# Aromatic and polar contacts between an antibody and human Thy-1

The binding site on the Ig-like V-type domain of human Thy-1 mixes exposed aromatic rings with basic side chains and polar backbone. An antibody Fv must cover the rings while finding partners for the polar groups it shields from water. All structures and effects described here are computed, and real binding may differ.

Target: QKVTSLTACLVDQSLRLDCRHENTSSSPIQYEFSLTRETKKHVLFGTVGVPEHTYRSRTNFTSKYNMKVLYLSAFTSKDEGTYTCALHHSGHSPPISSQNVTVLRDK

Starting design: VH: EVHLVESGGGLVQPGRSLRLSCAASGFTFSSSFMHWVRQAPGKGLEWVSDIDIDGRNSGYADSVKGRFTVSRDNAKNSLYLQMNSLRGEDTAIYYCAKEGGFNSPNANNRMDVWGQGTTVTVSS VL: DIQMTQSPILLSASVGDRVTITCRASQSIGHELNWYQQRTNGSPRLLIYAADRLQSGVPSRFSGSGSGTDFTLTINSLQPDDEADYYCQQSADDIPYTFGAGTRLEIK

Predicted starting complex, target first:
């Protein structure tokens, strides 16, 4: 029950995040994508924290078996930073596992 | 135009087997997740199974796990559901459905095109 | 499993009315909720996905709202062919995807 990788790439000015994880237990797992820049966390999507309103129109999500994919459209330098994928049991538990990836346009 | 056509339904006795097919056209079948959803007479929709783009991963509702097997043949643009050890509660219209937007910026887990359904009746 | 509770079970309204159907999830599903329409003897048809996004080809009198556990489908200015069953469906957990029990909308 852990995040095994988080990878990022640009697809037509959209950031695609691939969050791979182990198979979950019988309980539905909760998850959260966030961006940290300048030490401040911004919740982008998920079932744990409340996503910031400004990302609602820019995010698309799909989940299949062991992979969660988030697209963030219209990627600009304001979106550069460290992205985190976190898994939780129950919405109030600390994360059981997380991975991060730092995204900068010039790599 | 995206089109899904189910076939293979019929009347069978409890304990017997039946194989459903879903023929797909009008889209790149090998790039889409596919679903089976059923509807018992006078009841609501119940998700049955899904399968990933290459068939390596699949999921099942607890009510059918161990008895039903989903598969696909991407060369024939076809989705299948093998139903073994059928019970009365499996009586339903069975729909195949296409998931929209996978592997694109418009991705979301939604069933955006459905077939017309094929009826399975399990009765003594 | 995430349970989806729809209300009302049956709704009767007139052409031109505005109607609201609600759906509640047993745990947070974020925005991962879809709405489907099924006319008598018809197949389900996707109306709304991701809680509030309108599917291509669906009239703008249909709209969705909500997040977390509470969601709403609104139909403005009812038309005769809106008579149907309506289902919500969560897509936050893919095994199993779960549907609400349905709402029957009768016109007149």
């Amino acid at each position: 029950q852990k995040v095994t990788s988080l990878t990022a790439c640009l697809v037509d000015q959209s950031l695609r995040l691939d969050c791979r994880h182990e198979n979950t237990s019988s309980s539905p797992i909760q998850y959260e994508f966030s961006l940290t820049r300048e030490t401040k966390k911004h919740v982008l999507f998920g079932t744990v924290g409340v996503p910031e309103h400004t990302y609602r129109s820019r995010t698309n999500f799909t989940s299949k078996y062991n992979m969660k994919v988030l697209y963030l459209s219209a990627f600009t330098s304001k979106d550069e930073g460290t992205y985190t994928c976190a898994l939780h049991h129950s919405g109030h538990s600390p994360p059981i596992s997380s991975q991060n990836v730092t995204v900068l346009r010039d790599k | 135009e995206v089109h899904l056509v189910e076939s293979g339904g019929g009347l069978v006795q409890p304990g017997r087997s039946l194989r459903l097919s879903c023929a797909a056209s009008g889209f790149t079948f090998s790039s889409s997740f596919m679903h089976w959803v059923r509807q018992a007479p006078g009841k609501g929709l119940e998700w049955v199974s899904d399968i990933d783009i290459d068939g390596r991963n699949s999921g099942y509702a607890d009510s059918v796990k161990g008895r039903f097997t989903v598969s696909r043949d991407n060369a024939k643009n076809s989705l299948y559901l093998q139903m073994n050890s059928l019970r009365g509660e499996d009586t339903a219209i069975y729909y195949c459905a296409k998931e929209g937007g996978f592997n694109s910026p418009n991705a979301n887990n939604r069933m955006d095109v459905w077939g017309q359904g094929t009826t399975v009746t399990v009765s003594s | 499993d995430i349970q989806m509770t729809q209300s009302p079970i049956l709704l009767s309204a007139s052409v031109g009315d505005r109607v609201t159907i609600t759906c509640r999830a047993s745990q947070s599903i974020g925005h991962e909720l879809n709405w489907y329409q099924q006319r008598t003897n018809g197949s389900p048809r996707l109306l709304i996905y991701a809680a509030d996004r309108l599917q291509s080809g669906v009239p703008s009198r249909f709209s969705g709202s909500g997040s977390g556990t509470d969601f709403t489908l609104t139909i403005n200015s009812l038309q005769p062919d809106d008579e149907a069953d309506y289902y919500c469906q969560q897509s936050a957990d893919d095994i199993p995807y779960t549907f609400g029990a349905g709402t029957r909308l009768e016109i007149k």

Numbering is sequential along each chain. Binder residues are marked heavy or light; all others belong to the target. Each variant is built on the best design so far and compared with it.

## The light-chain loops and the heavy-chain contact with R16

Computationally, the variant carrying light Q27A and E32D binds far less favorably than the starting design. In CDR-L1, light Q27 originally rests against P28, and light E32 against F45 and F61. Shorter side chains may fail to reach these rings, although the variant has no reliable pose to confirm this.

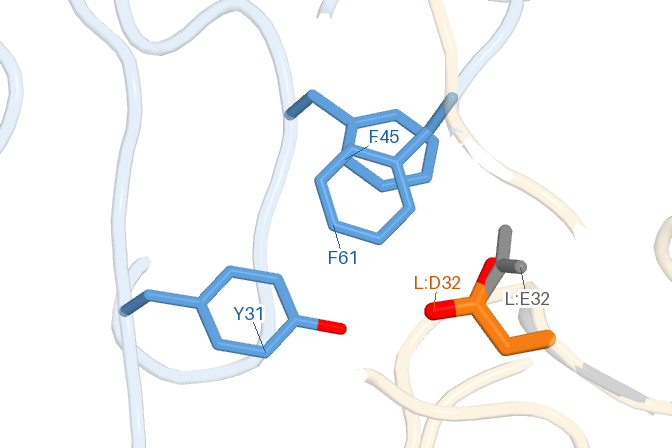
Light E32D laid onto the earlier pose, with the old side chain gray, the new one orange, and target Y31, F45 and F61 blue. Here and below, any dashes link polar atoms that lie close in one sampled model; some don't hold up in repeat predictions, and the text doesn't count them.

The variant with heavy N103Y and light R53W is predicted to bind much less tightly. Heavy N103, in CDR-H3, hydrogen-bonds to R16, while light R53, in CDR-L2, bonds to N60 and the backbone of R56 and T59. Bulky rings plausibly disrupt this polar arrangement, but again the pose is uncertain.

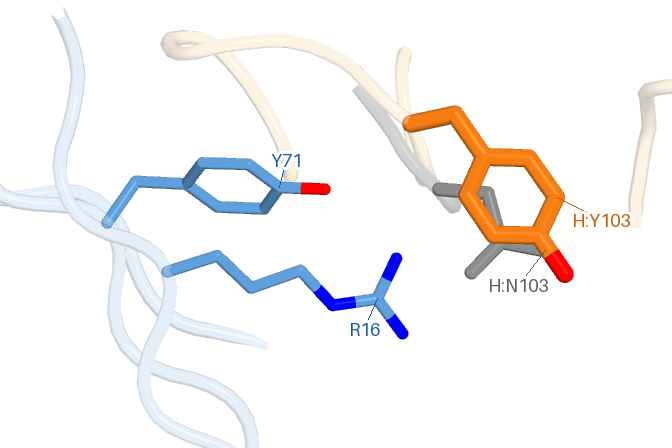
Heavy N103Y with target R16 and Y71.

## The Y65 loop and the neighboring strands

Heavy N57R with light D94S is predicted to improve binding. The CDR-H2 arginine retains the backbone hydrogen bond and packing with Y65, and its longer side chain adds a bond to N66. In CDR-L3, the serine gives up the aspartate's contacts with K64 and the Y65 backbone, merely brushing S63 and Y65. The new bond may outweigh these losses, and both replacements are carried forward.

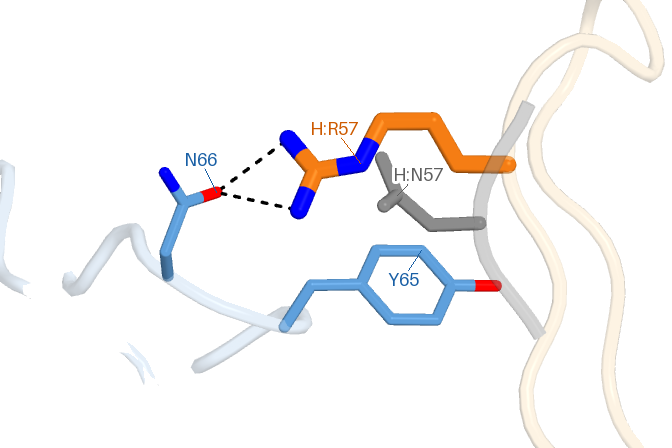
Heavy N57R with target Y65 and N66.

In the model, heavy D50M with light H31W compares very unfavorably with the best design so far. The tryptophan extends the histidine's contact with R56 to F45 and P51. The methionine, however, loses the aspartate's hydrogen bond and packing with Y65, which is the likelier cost.

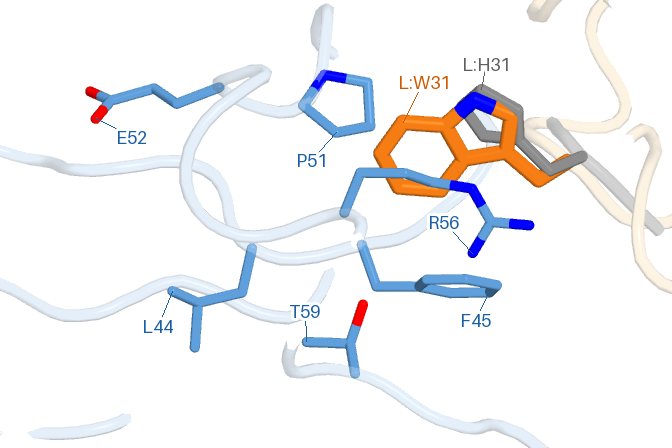
Light H31W with target F45, P51 and R56.

Combining heavy D52E and S104I is expected to weaken binding greatly. The longer acid still lies against Y65 but loses a backbone hydrogen bond, and the isoleucine abandons the serine's slight contact with Y71. Heavy N103 also releases R16, suggesting that the added bulk displaces neighbors.

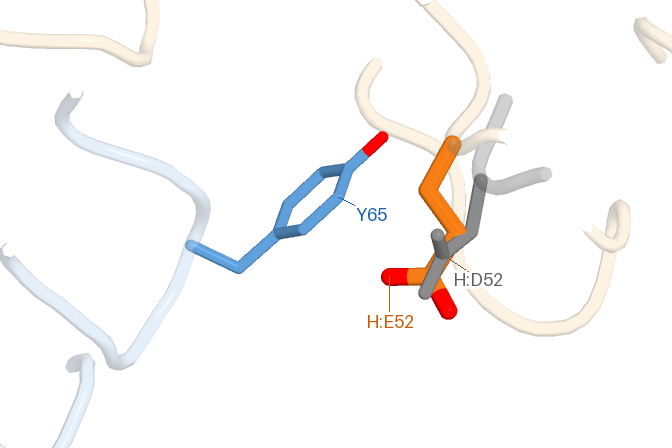
Heavy D52E with target Y65.

Heavy P105A with N109Y severely impairs predicted binding. Alanine preserves the backbone bond to N60 but not the proline's packing against S14 and Y71. Tyrosine only grazes F61 and K64, where the small amide had bonded to T62 and the S63 backbone. Both replacements thus appear to loosen CDR-H3.

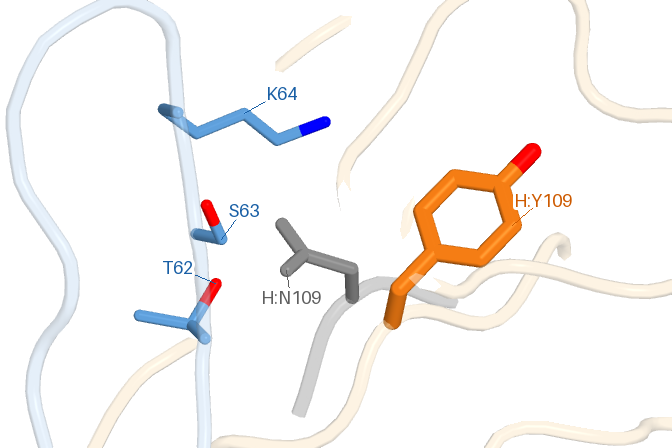
Heavy N109Y with target T62, S63 and K64.

Computationally, the binder carrying heavy N103R and light A92V fares far worse. The bond to R16 disappears, as might be expected when one arginine faces another. The valine also loses the alanine's faint contacts with target Y31, F61 and S63.

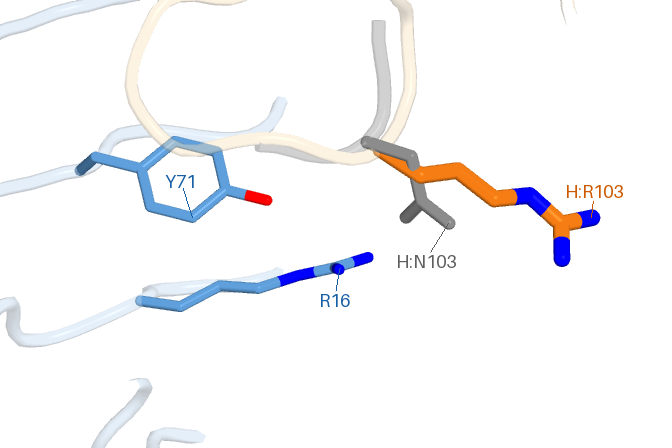
Heavy N103R with target R16 and Y71.

## The F45 patch and the surroundings of Y65

The variant with heavy N108S and light H31Y is predicted to bind more tightly than the best design so far. The serine remains peripheral, near F61 and T62, whereas the tyrosine spans F45, P51 and R56, of which histidine reached only R56. Broader coverage of this largely nonpolar patch is the likely benefit, and both replacements are retained.

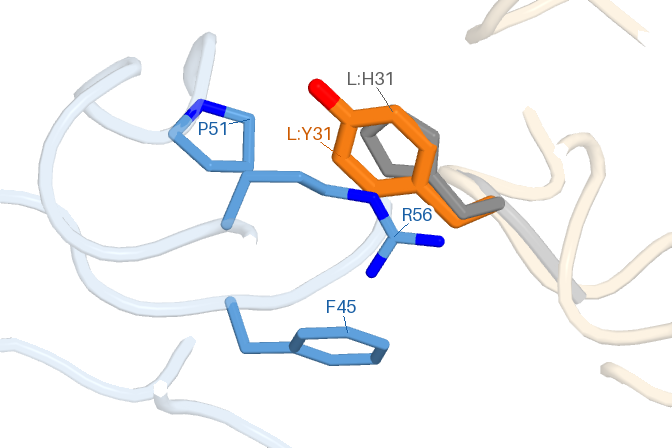
Light H31Y with target F45, P51 and R56.

Heavy F33W with S58T is expected to impair binding. The larger CDR-H1 ring still covers K64 and Y65, and the threonine gains a backbone bond to Y65. However, heavy R57 loses its bonds to Y65 and N66, and heavy D52 its packing, suggesting an unhelpful shift of CDR-H2.

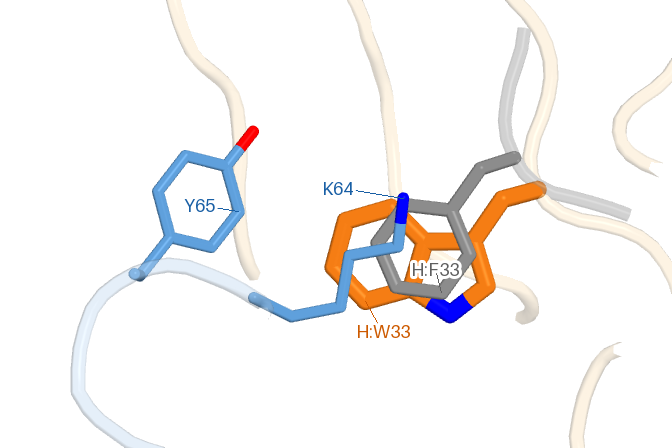
Heavy F33W with target K64 and Y65.

With heavy G59L and light P96H, computed binding compares favorably with that of the best design so far. Leucine supplies a nonpolar surface against Y65, which glycine scarcely reached. Light position 96 makes no lasting contact before or after, so its contribution is unexplained. Both replacements are carried forward.

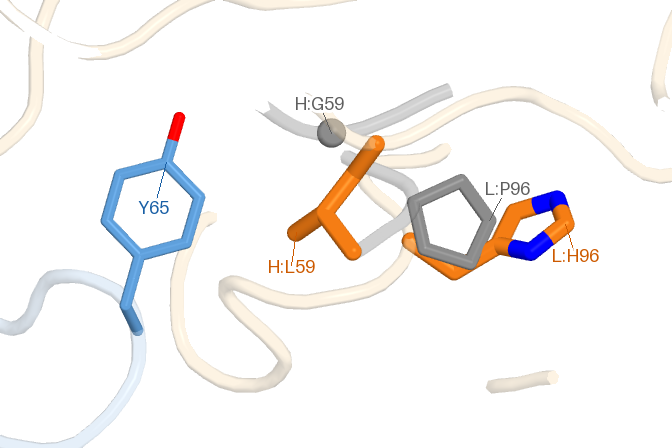
Heavy G59L and light P96H with target Y65.

The light G30E and E32N variant is predicted to bind far less tightly. The glutamate settles against F45, G46 and P51, and the asparagine keeps F45 and F61 while bonding to target Y31. Light S28 loses its bond to the T47 backbone. These contacts explain the result poorly, though placing a charge against nonpolar residues could be costly.

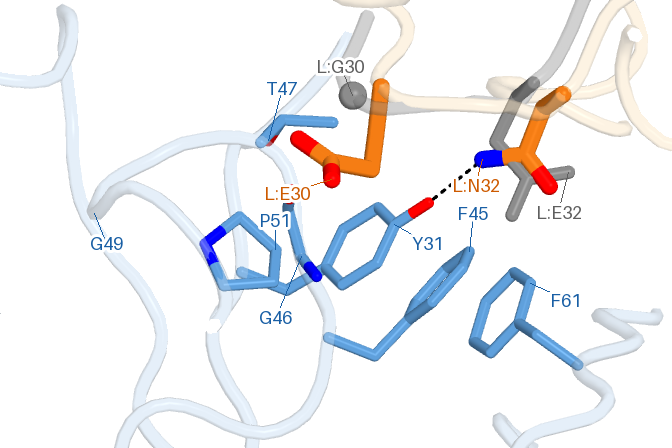
Light G30E and E32N with target Y31, F45, G46, P51 and F61.

## The R56 helix and the strands beneath CDR-H3

Heavy S108Y with light R53T weakens modelled binding. The tyrosine adds no substantial contact, and the threonine loses the arginine's bonds to R56, T59 and N60. Those bonds appear to be worth more than relief from the like charge of R56.

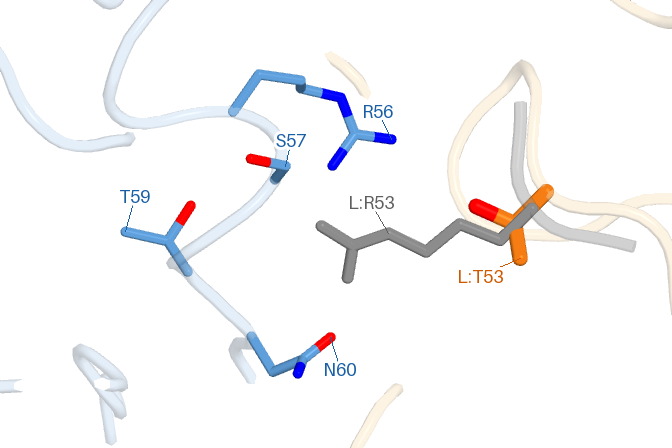
Light R53T with target R56, T59 and N60.

Computationally, heavy P105M with A107V binds less favorably than the best design so far. Both positions lose their close packing on Y71, along with their respective backbone bonds to N60 and F61. The valine meets K64 instead, suggesting that larger side chains shift the loop along the strands.

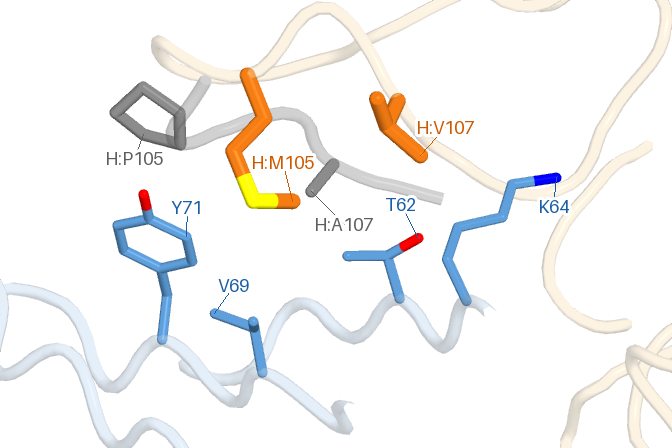
Heavy A107V and P105M with target T62, K64 and Y71, the old binder laid onto the new pose.

The variant with heavy D52F and light R53E is expected to bind much more weakly. Phenylalanine lies against Y65 without the aspartate's backbone bond, and heavy D50 also loses its bond to Y65. Although opposite in charge to R56, the glutamate finds no stable partner and forfeits the arginine's hydrogen bonds.

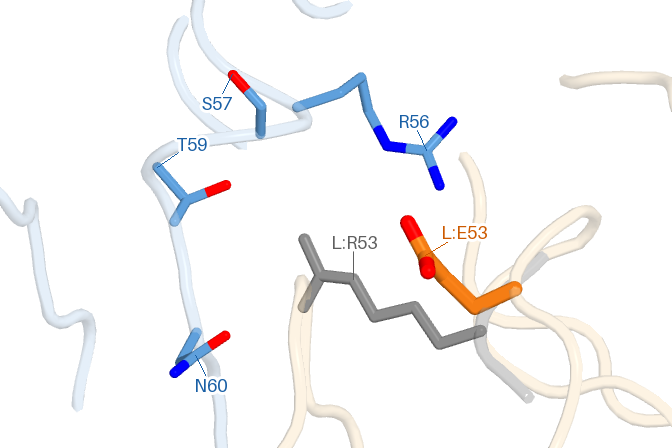
Light R53E with target R56, T59 and N60.

Heavy A107D with light Y31W makes little difference to predicted binding, and neither is adopted. The aspartate trades contacts with F61 and Y71 for a backbone bond to T62, while tryptophan covers the same patch as tyrosine. This apparent tolerance further implicates heavy D50M in the earlier tryptophan variant.

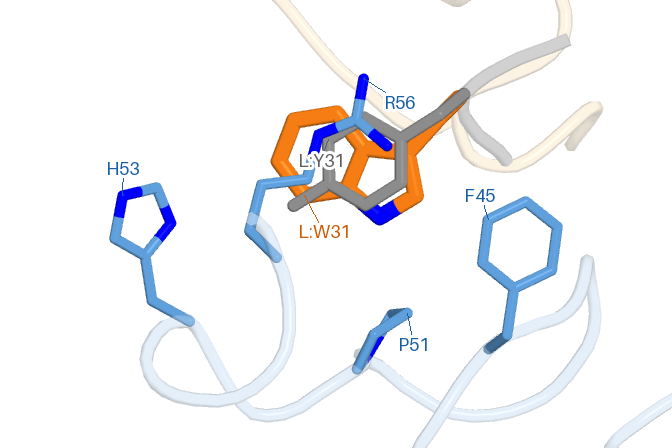
Light Y31W with target F45, P51 and R56.

In the model, the binder carrying light S28M and R53Y compares very unfavorably with the best design so far. Methionine exchanges the serine's bond to the T47 backbone for a backbone bond with Q30. Tyrosine retains the bond to the R56 backbone but misses T59 and N60, apparently an incomplete substitute for arginine's branched set of donors.

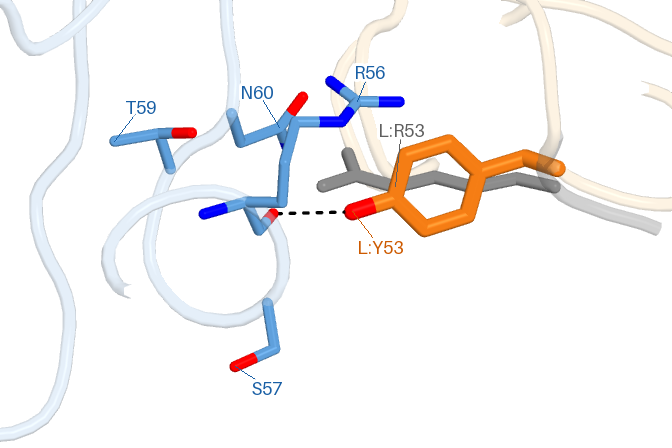
Light R53Y with target R56, T59 and N60.

Heavy F102L with N103P is predicted to reduce binding sharply. Neither side chain at heavy position 102 makes a lasting contact, but proline removes the bond to R16. Heavy P105 and A107 also lose their backbone bonds, perhaps because proline constrains the loop.

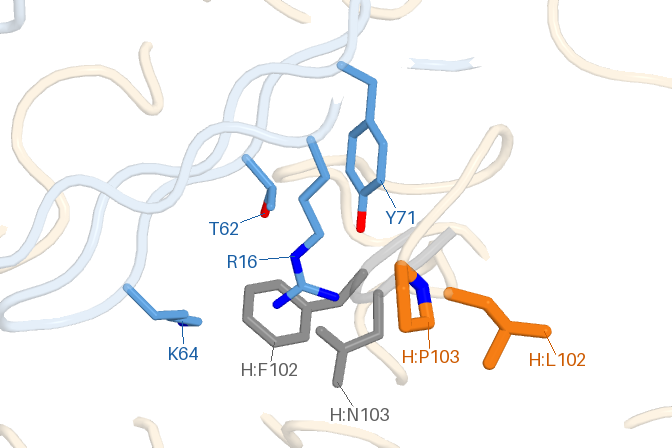
Heavy F102L and N103P with target R16, T62, K64 and Y71.

## What Thy-1 asks of a binder

The best design overall carries heavy N57R, G59L and N108S with light H31Y, D94S and P96H. It has a confidently modelled interface and is predicted to bind far better than the starting design.

Final design: VH: EVHLVESGGGLVQPGRSLRLSCAASGFTFSSSFMHWVRQAPGKGLEWVSDIDIDGRRSLYADSVKGRFTVSRDNAKNSLYLQMNSLRGEDTAIYYCAKEGGFNSPNASNRMDVWGQGTTVTVSS VL: DIQMTQSPILLSASVGDRVTITCRASQSIGYELNWYQQRTNGSPRLLIYAADRLQSGVPSRFSGSGSGTDFTLTINSLQPDDEADYYCQQSADSIHYTFGAGTRLEIK

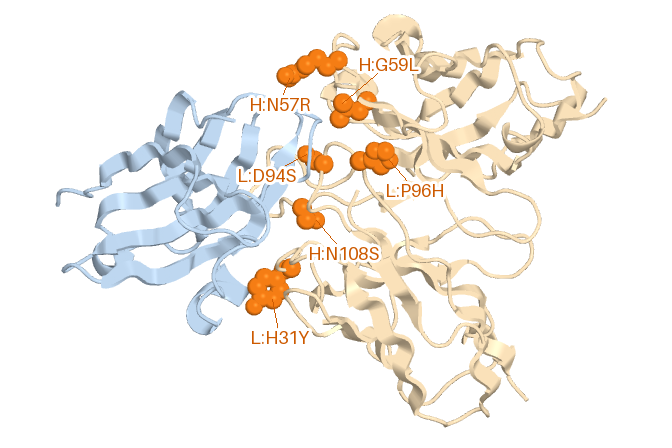
The final complex, with the target pale blue, the binder pale orange, and side chains that differ from the start as orange spheres.

Because every replacement was paired, individual preferences remain inferences. Around K64, Y65 and N66, the predictions favor nonpolar packing from heavy F33 and L59, short acids at heavy 50 and 52, and a long hydrogen-bond donor at heavy 57. Heavy E99 and D50 form salt bridges with K64. The F45, P51 and R56 patch suits a large aromatic residue at light 31, with light E32 beside it against F45 and F61.

Elsewhere, the predictions favor keeping the polar network: light R53 bonding to N60 and nearby backbone, light D52 pairing with R56, light S28 meeting the T47 backbone, and heavy N103 and N109 engaging R16 and S63. Compact residues at heavy 105 and 107 appear to hold CDR-H3 close to the strands. The changes to avoid are those that trade these hydrogen bonds for bulk, crowd CDR-H3, or choose a side chain for its charge without regard to the bonds it removes.